Client: The target is a YopX family protein from Eubacteriales.

Target sequence: MREILFKAKRLDNGEWVEGGCVHQTDYYGKKADKWFIVDGATTEDNDIGFAYEVDPDTVCQYIGLTDKNGVKIFEGDIVDIPGTNRPGIPAAVAYLWEQCQFVISRCGYNPVWLSEYDATKTFVVIGNVHNEEASDGQR

Starting minibinder: GEEPERLVVRMIIEDENGNKVEVEGIVIQMENNYLIVEVKDPENGEYDPYLLKRDPETGELKAVAKLVEKPEGKKKVTVLSIKVQ

Nothing here is measured; all structures and effects on binding are model predictions.

How does K53R affect the binder? K53, on its fourth strand, makes no steady target contact.

Consultant: It is predicted to outperform the start, and it carries forward. R53 makes no steady contact either. Binder Y34 gains packing on target V22 and binder K76 loses a salt bridge to target D45, leaving the benefit unexplained.

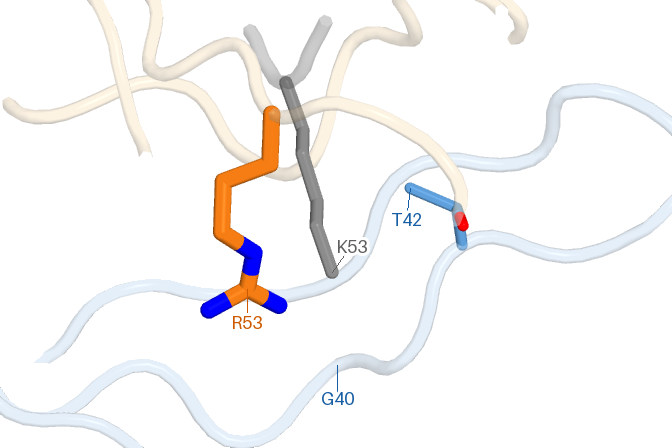
K53R near target G40 and T42, with the old side chain gray, the new one orange and target residues blue. The close-ups each come from a single predicted structure, whose polar contacts are dashed; the text counts only contacts that most of the models share.

Client: True or false: I26M+V64I+G73K weakens binding relative to the best design so far. V64, on strand 5, touches target T42 and pairs backbones with G49; the others lack steady contacts.

Consultant: False; predicted binding improves, and all three stay. I64 only grazes the target and K73 has no steady partner, but binder M26, R6 and I28 now pack against target Y28. Covering that ring may help, though no replacement can be credited alone.

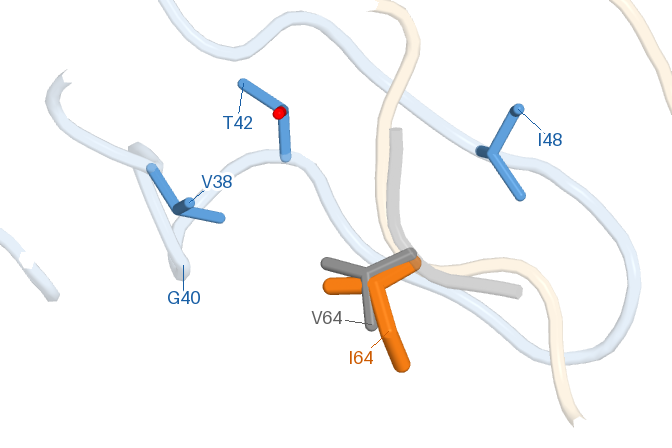
V64I with target V38, G40, T42 and I48.

Client: Is V68S favourable? V68, on strand 5, packs against target F50 and pairs backbones with A51 and E53.

Consultant: No, it is predicted to be very unfavourable. The model cannot place the binder reliably. Serine probably sacrifices both valine's hydrophobic contact and its preference for a strand.

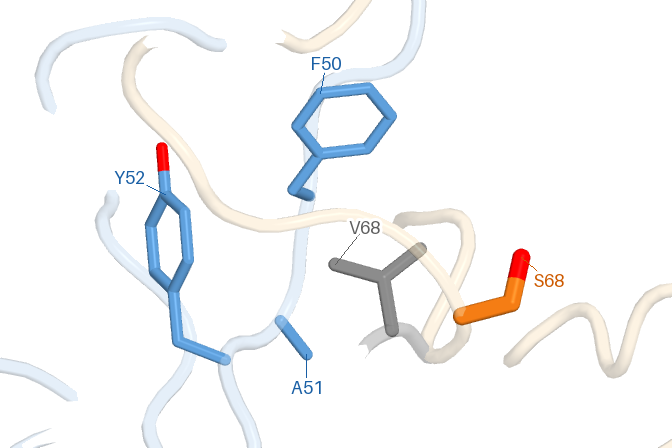
V68S laid onto the earlier pose, with target F50, A51 and Y52.

Client: Does I64M impair binding? I64 just brushes target V38, I48 and G49.

Consultant: Yes, predicted binding is impaired. M64 reaches target A41, while binder E38 loses its hydrogen bond to target Y28. A flexible methionine may support this strand less well than a β-branched residue.

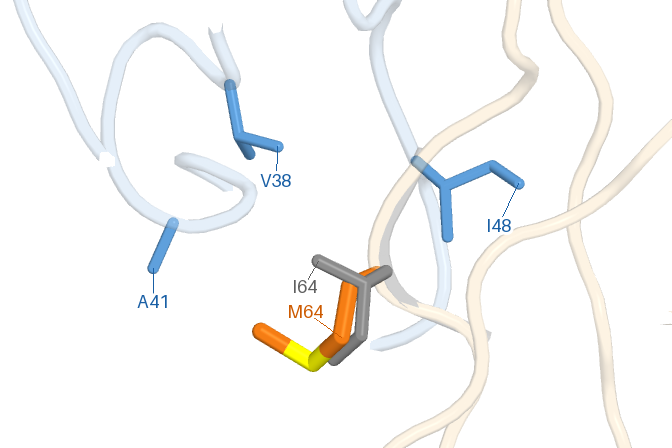
I64M with target V38, A41 and I48.

Client: How does Q29K compare? Q29, on strand 2, packs on target Q24 and hydrogen-bonds to the backbone of H23, T25 and D26, and to the T25 side chain.

Consultant: It is expected to fall far below the best design so far. K29 merely skims target H23 and T25. Glutamine's amide both donates and accepts hydrogen bonds, whereas lysine only donates, which probably explains the lost network.

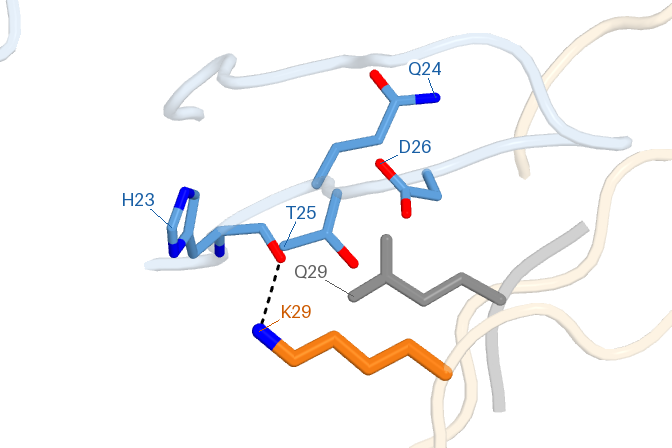
Q29K with target H23, Q24, T25 and D26.

Client: True or false: N17D weakens binding. N17 sits in a loop without steady target contact.

Consultant: False; predicted binding is about the same, and the replacement is not kept. D17 also stays clear of the target, which likely explains the tolerance. Binder Q29 loses its bond to target D26 at no evident cost.

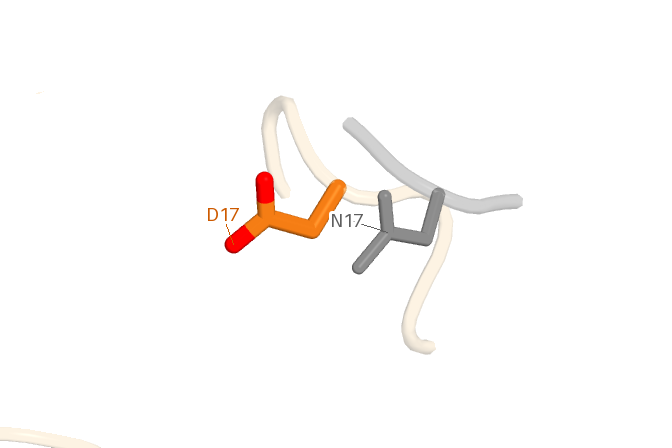
N17D, with no target residue close enough to draw.

Client: Would I28V help? I28, on strand 2, lies against target Y27 and Y28.

Consultant: No, the prediction is unfavourable. V28 packs on target D26 instead, and binder R6 and M26 leave target Y28. New polar contacts, including a salt bridge from binder R6 to target D26, apparently cannot make up for uncovering the tyrosines.

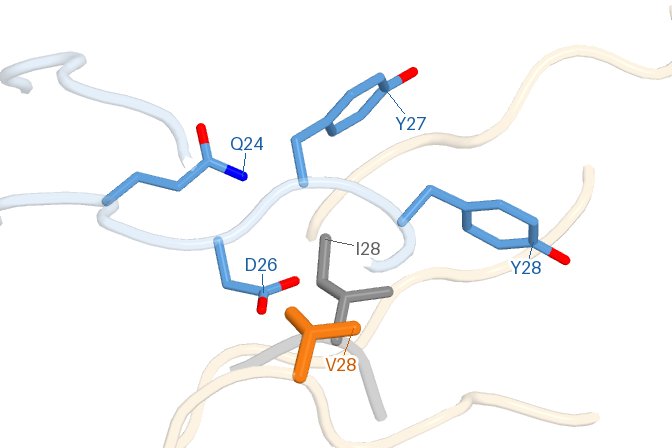
I28V with target Q24, D26, Y27 and Y28.

Client: Does L67F harm binding? L67, on strand 5, packs against target F36.

Consultant: Yes, severely, the model predicts. F67 touches target F36 and A51, but neighbouring binder residues lose packing, and V68 loses its backbone bond to target E53. The bulkier ring probably disturbs the strand pairing.

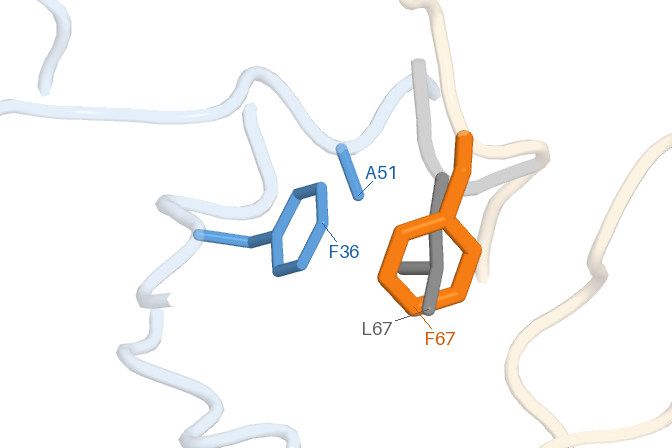
L67F with target F36 and A51.

Client: What is the effect of R6N+E38A+K66Q? R6 touches target Y28, E38 packs and hydrogen-bonds with Y27 and Y28, and K66 packs on F50 and pairs backbones with G49 and A51.

Consultant: The variant probably matches the best design so far, which stays. N6 loses contact, A38 keeps only packing on target Y28, and Q66 does what lysine did. E38's hydrogen bonds seem dispensable here, perhaps because binder Y47 now packs on target Y28.

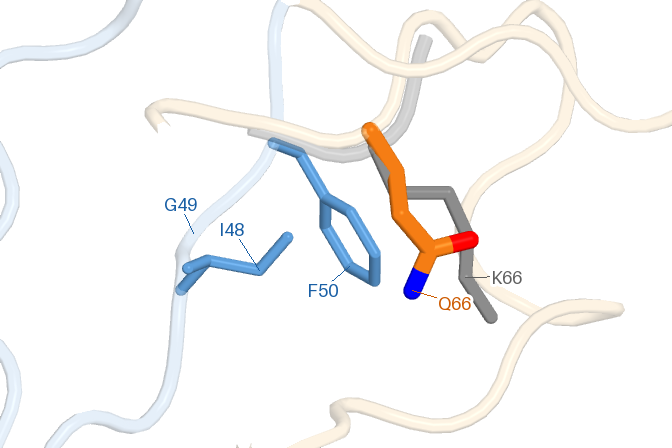
K66Q with target I48, G49 and F50.

Client: True or false: V68G weakens binding. Again, V68 packs on target F50 and pairs with A51 and E53.

Consultant: True, it is predicted to bind less well. G68 keeps the backbone bonds but loses the packing, suggesting that valine's side chain matters. The contacts do not explain why serine fares worse than glycine.

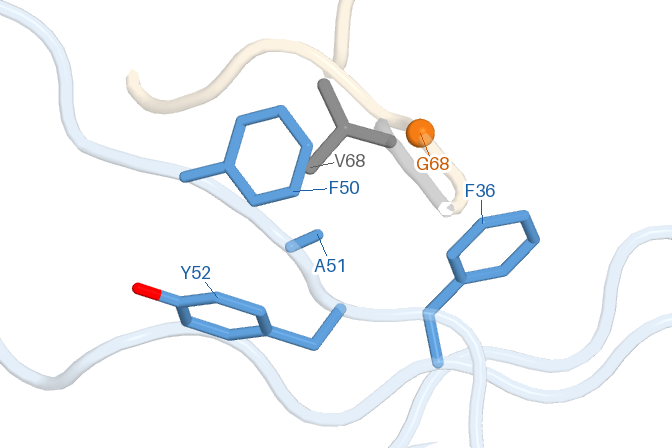
V68G with target F36, F50, A51 and Y52.

Client: Is I64T+V79Y beneficial? I64 lightly touches target V38, I48 and G49; V79, on strand 6, pairs backbones with N46.

Consultant: No, it is computed to be highly unfavourable. No dependable binding arrangement emerges. Threonine adds polarity near hydrophobic residues and tyrosine adds bulk to a paired strand; either or both could be responsible.

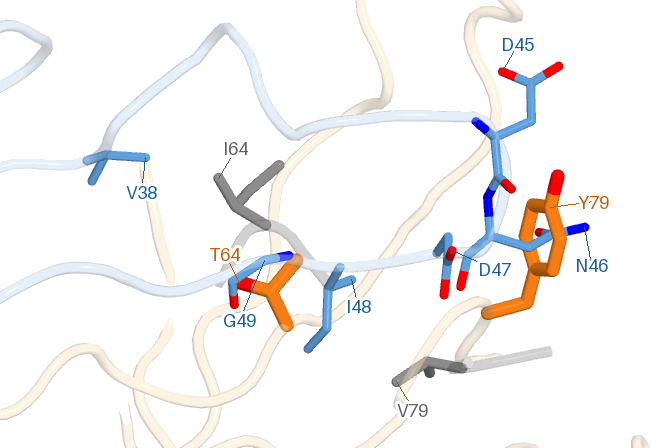
I64T+V79Y laid onto the earlier pose, with target V38, D45, N46, D47, I48 and G49.

Client: Does P49Q+S81E impair binding? Neither P49, on strand 4, nor S81, on strand 6, steadily touches the target.

Consultant: No, predicted binding improves, and both carry forward. Q49 hydrogen-bonds to target Q24, E81 has no steady partner, and binder I64 regains backbone pairing with target G49. Removing proline may also regularize the strand, though the two replacements' effects cannot be separated.

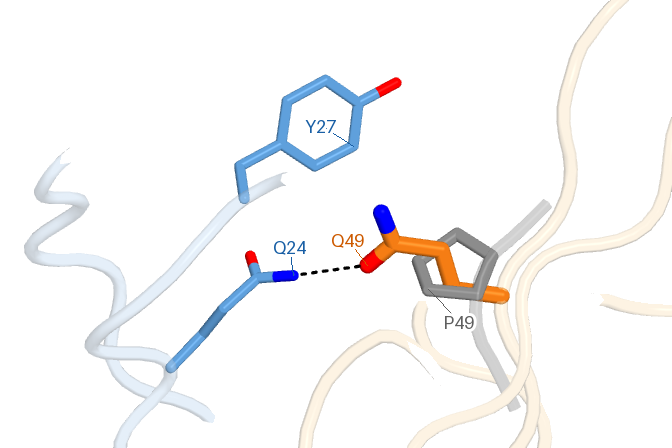
P49Q with target Q24 and Y27.

Client: How does K66T+V68L+K75L fare? K66 pairs backbones with target G49 and A51, and loop residue K75 with I48. V68 pairs with A51 and E53 and now packs on F50 and Y52.

Consultant: It is predicted to underperform the best design so far by a wide margin. T66 and L75 keep their backbone bonds and add packing on target I48, but L68 scarcely reaches F50 and loses its pairing. Leucine may fit poorly there, though it is not tested alone.

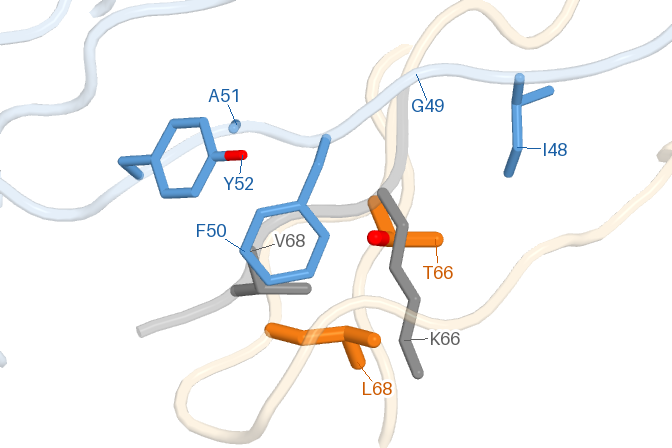
K66T+V68L with target I48, G49, F50, A51 and Y52.

Client: True or false: A63F+K76N weakens binding. A63 grazes target I48; K76, on strand 6, packs on N46 and D47 and forms a salt bridge with D47.

Consultant: True, predicted binding is much weaker. F63 finds no steady contact, and N76 only brushes target I48. Losing the positive charge beside this acidic loop is a plausible cause, but the bulky phenylalanine may contribute.

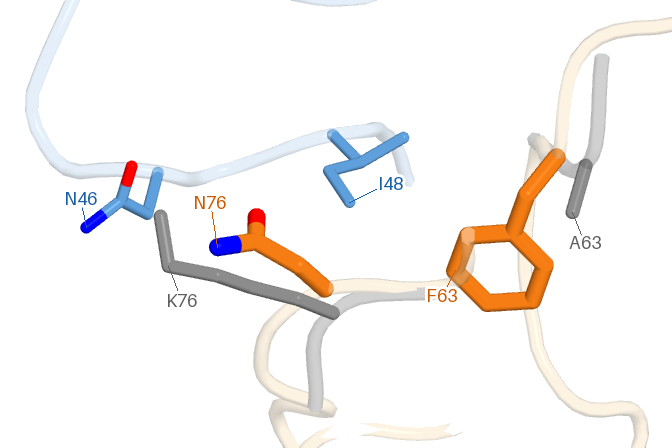
A63F+K76N with target N46 and I48, the old binder laid onto the new pose.

Client: Is Y50D favourable? Y50, on strand 4, rests against target I48.

Consultant: It is predicted to be neutral and is not adopted. D50 hardly touches target I48, suggesting that the tyrosine's packing is expendable, perhaps because binder V77 also covers that residue.

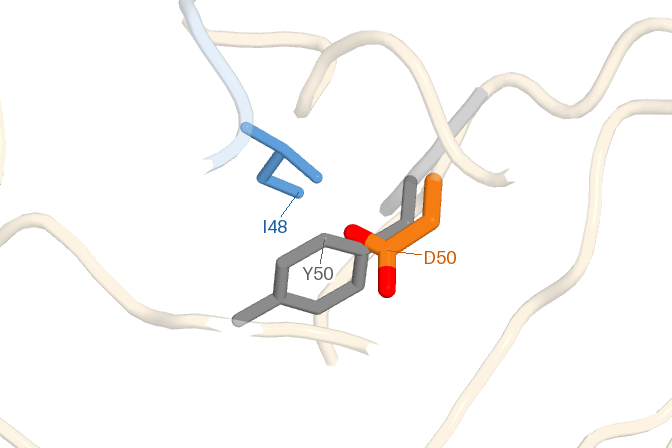
Y50D with target I48.

Client: Does A65E+E72F impair binding? A65, on strand 5, and E72, in the following loop, both pack against target F50.

Consultant: Yes, predicted binding is greatly impaired. The model finds no trustworthy placement for the binder. Glutamate may force charge and bulk into a tight hydrophobic spot, but the new phenylalanine could also interfere.

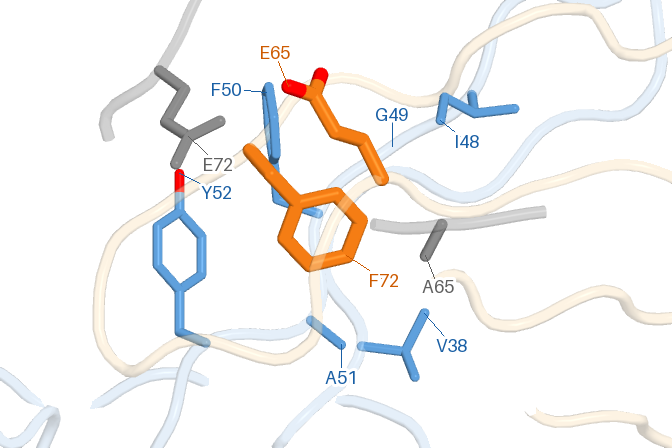
A65E+E72F laid onto the earlier pose, with target V38, I48, G49, F50, A51 and Y52.

Client: Which design is best overall, and what does this target want?

Consultant: The best carries I26M+P49Q+K53R+V64I+G73K+S81E. It is predicted to bind far better than the start, with a confidently modelled interface.

Final sequence: GEEPERLVVRMIIEDENGNKVEVEGMVIQMENNYLIVEVKDPENGEYDQYLLRRDPETGELKAIAKLVEKPEKKKKVTVLEIKVQ

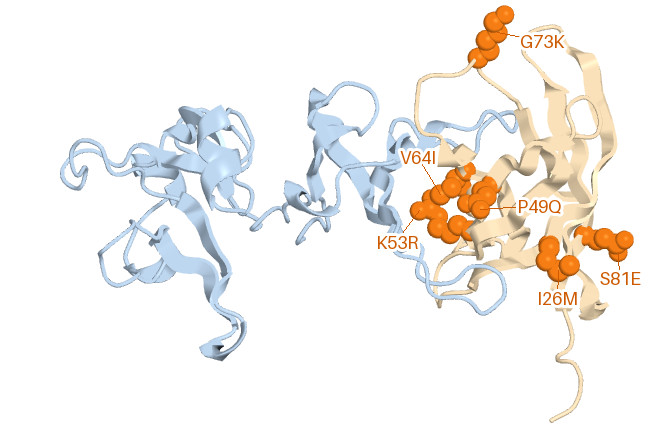
The final complex, with the target pale blue, the binder pale orange and side chains that differ from the start as orange spheres.

Consultant: The predictions favour backbone pairing of binder residues 64 to 68 with target G49, A51 and E53, and of binder 75 and 77 with target I48 and N46. They prefer modest hydrophobic side chains along strand 5: isoleucine over methionine at 64, leucine against target F36 at 67, valine against F50 and Y52 at 68, and probably alanine at 65.

Elsewhere they favour binder Q29's amide against the target backbone at H23 and T25, and I28 against target Y27 and Y28. Binder M26 on target Y28, Q49 by target Q24 and K76 by target D47 also look useful, though their evidence comes from combined replacements. Binder positions 17 and 50 appear tolerant, as do 6, 38 and 66 when changed together.

The predictions argue against lysine at 29, shortening 28, an aromatic ring at 67, and serine or glycine at 68.